Tuning an antibody against a Clostridium cold-shock protein

The target was a cold-shock protein from Clostridium, or possibly one domain of it. Its site spanned strands, loops and short helices, mixing exposed aromatic rings with charged side chains.

Target sequence: MEKRTGTVKKIVSERGFGFIKDQENDYFFHFSNMVDPDKFKQLEIGDKVEFDISQDKSNREVAINIKGADI

Starting antibody Fv: VH: QVQLQQSGPELVKPGASVKISCKASGYTSKGDYINWVKQRPGQGLEWIGRIAPVPDIINYSEKFKGKATLTADKSSSTAYMHLSSLTSVDSAVYFCARELVYMGYYDPMDYWGQGTSVTVSS VL: DILLTQSPAILSVSPGERVSLSCRASQSIGTDLHWYQQRTNGSPRPLIKYATTLVSGIPSRFSGSGSGTDFTLNINSVESEDIADYFCQQSDSPSSTFGAGTKLELK

Every structure and outcome here was computed, with binding judged by a predicted score for the interface and never measured. H: and L: mark the antibody's heavy and light chains, each numbered sequentially, and residues without a prefix belong to the target.

At the outset, CDR-H2 lay against F31, P37 and F40, CDR-H3 reached from H30 to V62, and the light chain met R15 and K57. Each mutant was built on the running best and compared with it.

Mutant 1. H:Y33W enlarged a CDR-H1 ring that rested on F31, and H:G104N added a side chain where CDR-H3 grazed F28 and H30. Predicted binding was reduced. No reliable pose emerged, so crowding at either position was only a guess.

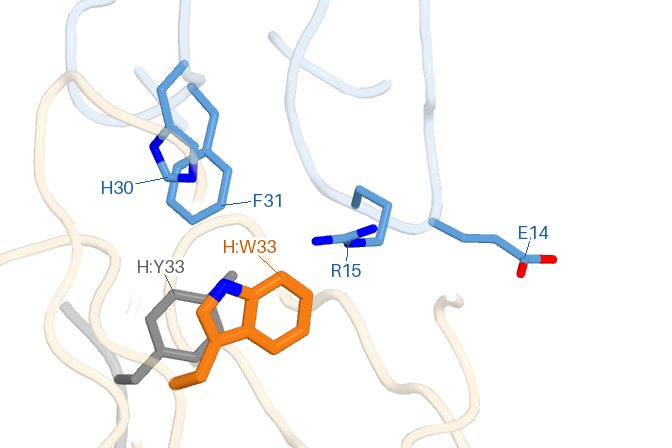
H:Y33W near E14, R15, H30 and F31, with the old side chain gray, the new one orange and target residues blue. Dashes in these pictures mark polar contacts in a single prediction; some don't hold up in repeat predictions, and the text doesn't count them.

Mutant 2. H:I57V shortened a CDR-H2 side chain lying against F31 and F40, while L:Y50P replaced a CDR-L2 ring that leaned on K57. The pair ranked lower and could not be placed with confidence. Both mutations removed nonpolar surface, and proline may also have strained its loop.

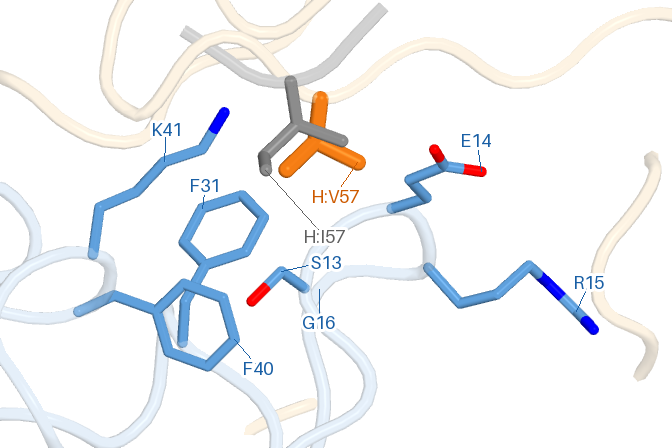
H:I57V with nearby target residues, including F31, F40 and K41.

Mutant 3. H:N59S trimmed a CDR-H2 residue that brushed E14. H:Y105A removed a CDR-H3 ring that packed against D56 and K57 and hydrogen-bonded to D56. Predicted binding improved, and this became the running best. Neither new residue held a steady contact, though H:M103 now reached S54. The contacts did not readily explain the gain.

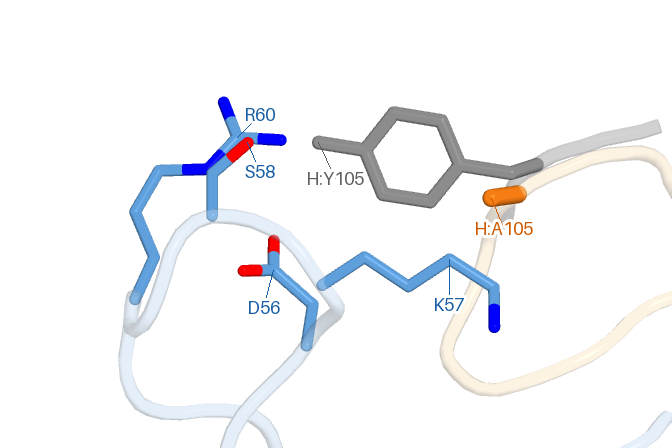
H:Y105A beside D56, K57, S58 and R60.

Mutant 4. H:Y33S took the ring away from F31, and H:V101Q lengthened a CDR-H3 residue nestled against H30 and S32. This mutant was far inferior by the score, with no trustworthy pose. Swapping neighboring packing groups for polar ones plausibly undermined the center of the interface.

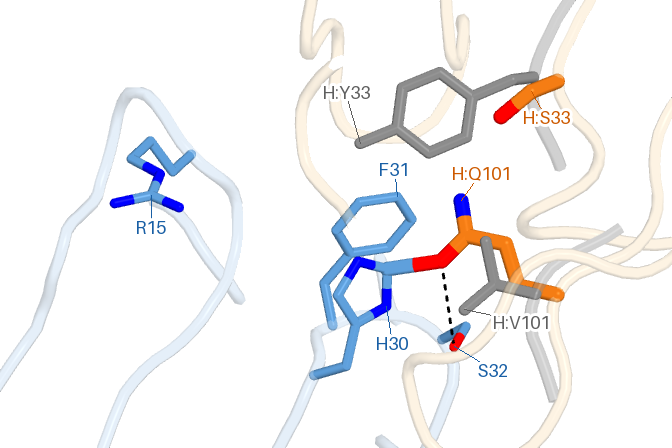
H:V101Q and H:Y33S near R15, H30, F31 and S32.

Mutant 5. H:P55L replaced the CDR-H2 proline touching F31 and F40, and L:Y50H put a smaller, more polar ring at the position beside K57. The mutations were predicted to destabilize the complex. The pose was uncertain, but leucine may have been too long, or histidine a poorer partner for lysine.

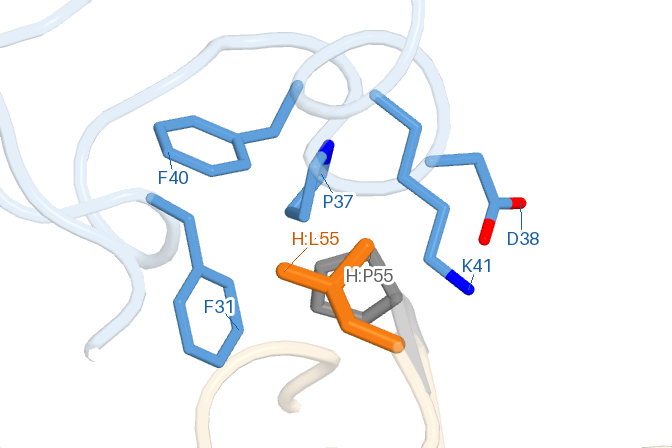
H:P55L among F31, P37, D38, F40 and K41.

Mutant 6. H:V101I added a carbon to the valine against H30 and S32, while H:Y106F removed the hydroxyl from a CDR-H3 tyrosine skimming R15 and H30. Predicted binding fell sharply, and no dependable pose remained. Such small changes suggested a snug fit around H30, a useful hydroxyl, or both.

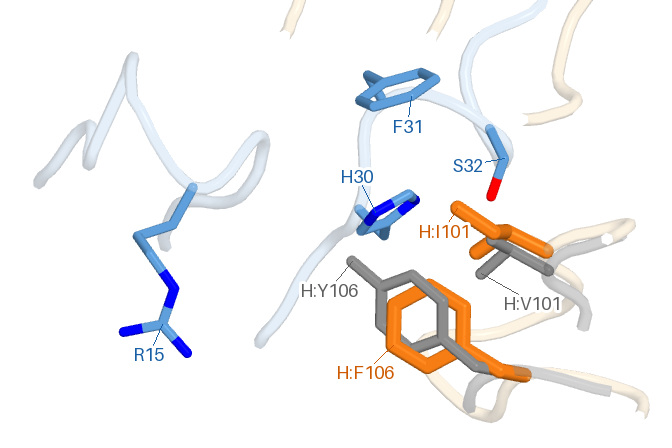
H:V101I and H:Y106F, laid onto the earlier design's pose, near R15, H30, F31 and S32.

Mutant 7. H:P55V changed the proline on F31 and F40, and H:A105Y restored tyrosine where alanine had no stable contact. The mutant ranked higher and took over as the running best. H:V55 packed on F31 and made a backbone hydrogen bond to K41, while H:D56 lost its own. H:Y105 recovered its contacts with D56 and K57, and backbone hydrogen bonds joined H:V101 to S32 and H:M103 to N33. Both loops may have settled more closely, though the credit could not be divided.

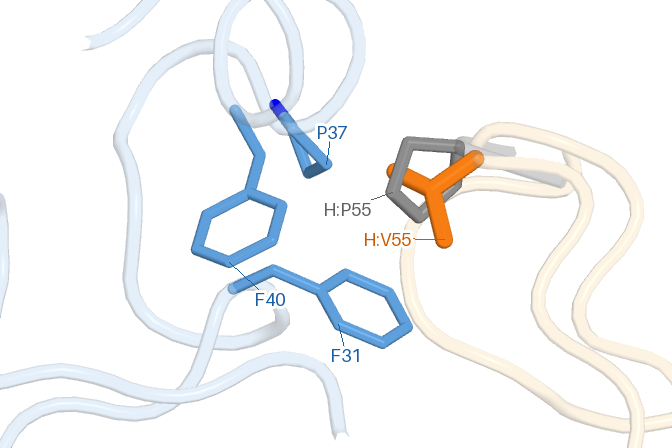
H:P55V beside F31, P37 and F40.

Mutant 8. H:M103L altered a CDR-H3 methionine that lay across Q55, D56, V62 and I64 and made a backbone hydrogen bond to N33. L:S96G changed a CDR-L3 residue with no lasting target contact. The design was predicted to bind worse. Leucine kept N33, D56 and V62 but lost Q55 and I64, and H:I57 slipped off K41. Shorter reach or a floppier CDR-L3 could have been responsible.

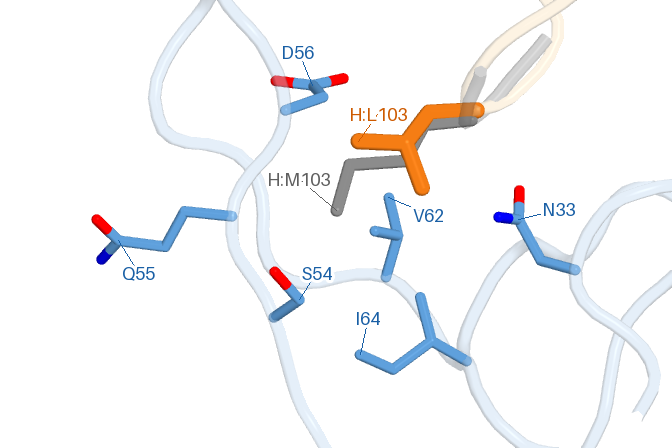
H:M103L near N33, S54, Q55, D56, V62 and I64.

Mutant 9. H:I57V shortened the isoleucine now touching F31, F40 and K41, and H:G104S gave a side chain to the glycine just within reach of F28 and H30. The result ranked much lower. H:V57 touched E14 and F40 but left F31 and K41. H:S104 packed on F28 and hydrogen-bonded to D56, yet the backbone bonds to S32 and N33 disappeared. The new contacts apparently failed to offset a shifted fit.

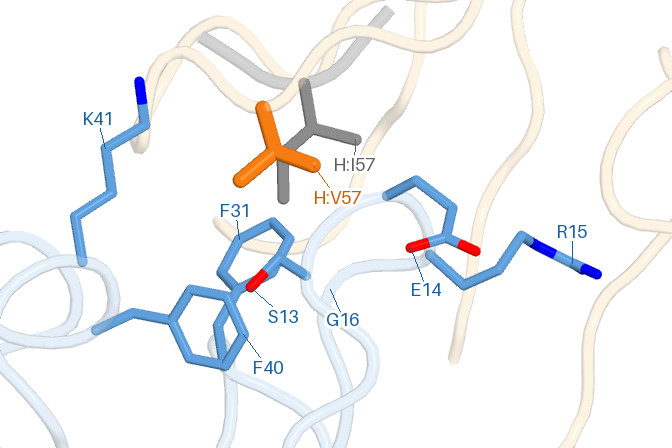
H:I57V with E14, F31, F40, K41 and their neighbors.

Mutant 10. H:Y33W enlarged the ring on F31, while L:S93D put a carboxylate where CDR-L3 had only glancing contact with R15. Together they were predicted to destabilize the complex greatly. L:D93 gained a salt bridge, packing and a backbone hydrogen bond with R15. However, tryptophan hardly met F31, and H:I57 lost both F31 and K41. Disrupted packing around F31 probably outweighed the new charge pair.

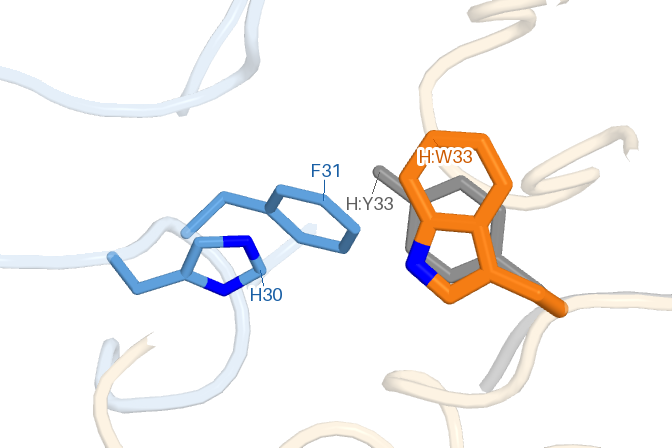
H:Y33W beside H30 and F31.

Mutant 11. L:T31D changed a CDR-L1 threonine hydrogen-bonded to K57, and L:P94D replaced a CDR-L3 proline resting against R15. This pair was superior by the score and was carried forward. L:D31 formed a salt bridge with K57, as did L:D94 with R15. Meanwhile, H:Y106 hydrogen-bonded to H30, H:V55 reached P37 and L:S93 met F17. Matching the basic residues at the rim likely helped, here with the F31 packing intact.

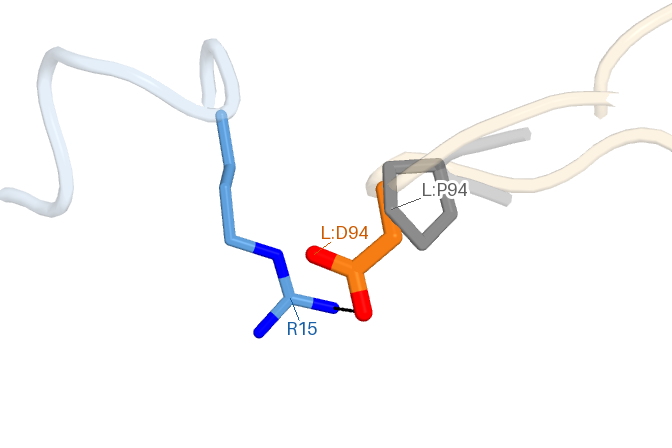
L:P94D next to R15.

Mutant 12. H:Y102D replaced a CDR-H3 ring lying on N33, and H:M103L changed the methionine spanning N33, Q55, D56, V62 and I64. The mutations were predicted to stabilize the complex, giving a new running best. H:D102 had no persistent contact, H:L103 kept only D56 and V62, and the hydrogen bonds from H:V101 to S32 and H:Y105 to D56 were lost. These losses left the improvement unexplained. Alongside mutant 8, it suggested that leucine's effect depended on the accompanying changes.

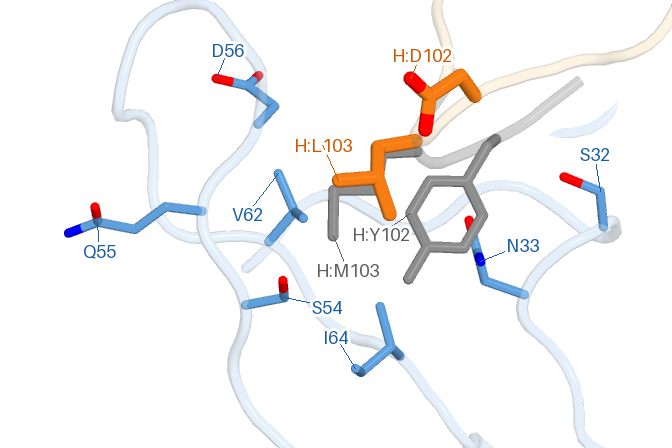
H:M103L and H:Y102D near S32, N33, D56, V62 and I64.

Mutant 13. H:I57L moved the branch of a side chain touching E14, F31 and F40, and L:D31L removed the charge paired with K57. Predicted binding was much reduced. H:L57 lost F40, L:L31 found no steady partner, and CDR-H2 gave up its contact with P37 and a backbone bond to K41. Salt bridges from H:D102 to K57 and L:D94 to R15 appeared, but seemingly could not compensate.

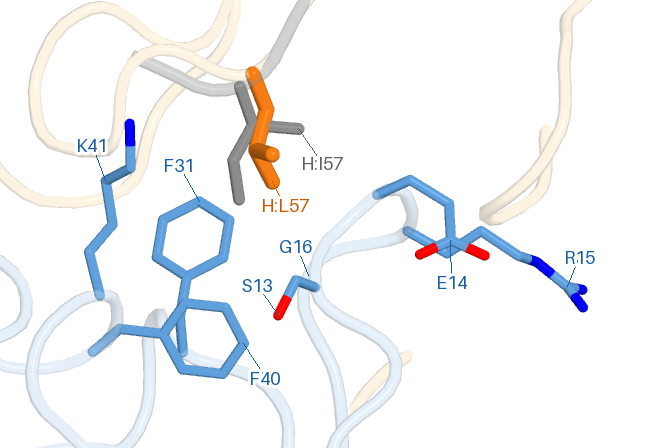
H:I57L near E14, F31, F40 and K41.

Mutant 14. H:V101E introduced a charge in place of the valine on H30, while H:Y106Q replaced the tyrosine hydrogen-bonded to that histidine. The mutant was predicted to bind far worse. Glutamate packed on H30 and hydrogen-bonded to it and S32, but glutamine made no stable contact, and H:Y33 shifted from F31 to H30. The cost of shielding a charge from water, or the disturbed aromatic packing, may have exceeded the value of the new bonds.

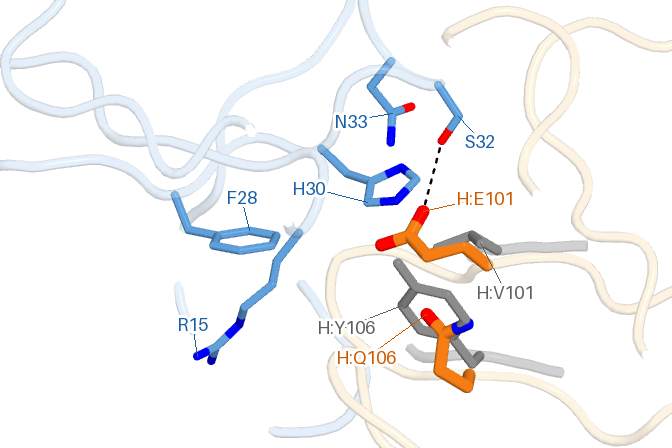
H:V101E and H:Y106Q near R15, F28, H30, S32 and N33.

Mutant 15. H:G31F added a ring where CDR-H1 passed lightly by F31 and S32, and L:D32L removed a CDR-L1 carboxylate now only loosely touching K57. The pair ranked far lower. Neither new side chain engaged the target, and CDR-H2 rearranged, with H:I57 leaving F40 and H:V55 trading P37 for F40. Glycine may have supported the loop's shape, or aspartate may have attracted K57 from a distance.

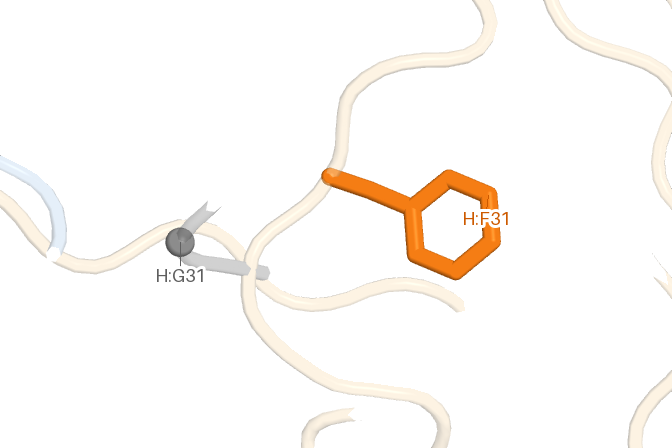
H:G31F, with the old binder laid onto the new pose and no target residue close enough to draw.

The overall best was mutant 12, which ranked far above the start and had a confidently predicted interface. It carried H:P55V, H:N59S, H:Y102D, H:M103L, L:T31D and L:P94D, with H:Y105 back to its original tyrosine.

Final sequence: VH: QVQLQQSGPELVKPGASVKISCKASGYTSKGDYINWVKQRPGQGLEWIGRIAPVVDIISYSEKFKGKATLTADKSSSTAYMHLSSLTSVDSAVYFCARELVDLGYYDPMDYWGQGTSVTVSS VL: DILLTQSPAILSVSPGERVSLSCRASQSIGDDLHWYQQRTNGSPRPLIKYATTLVSGIPSRFSGSGSGTDFTLNINSVESEDIADYFCQQSDSDSSTFGAGTKLELK

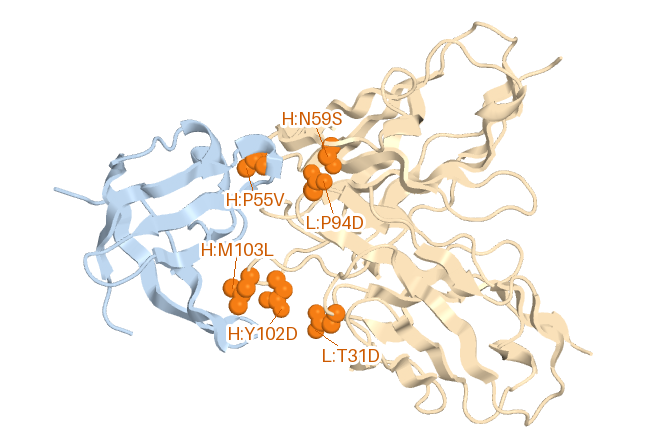
The whole final complex, with the target pale blue, the binder pale orange and side chains that differ from the start as orange spheres.

What did this target want? Mutations always came in pairs, so preferences at single positions remained inferences. Above all, the predictions favored a close nonpolar fit around F31, P37 and F40, supplied by H:Y33, H:A52, H:V54, H:V55 and H:I57, with backbone hydrogen bonds to K41 alongside. At H30 they favored compact H:V101 and the hydrogen-bonding tyrosine H:Y106. A nonpolar side chain at H:103, either methionine or leucine, covered V62.

At the rim, they favored complementary charge. L:D31 paired with K57, flanked by the rings of L:Y50 and H:Y105, although the latter had been dispensable in one mutant. Framework residue H:K74 paired with D38. L:D94 could bridge to R15, but in the final model L:S93 held that arginine instead.

The predictions argued against resizing or reshaping H:Y33, H:I57 and H:V101, adding side chains at H:G31 or H:G104, replacing L:Y50 or H:Y106, and exchanging the CDR-L1 aspartates for leucine. Extra hydrogen bonds and salt bridges were not favored when the packing around F31 and F40 suffered.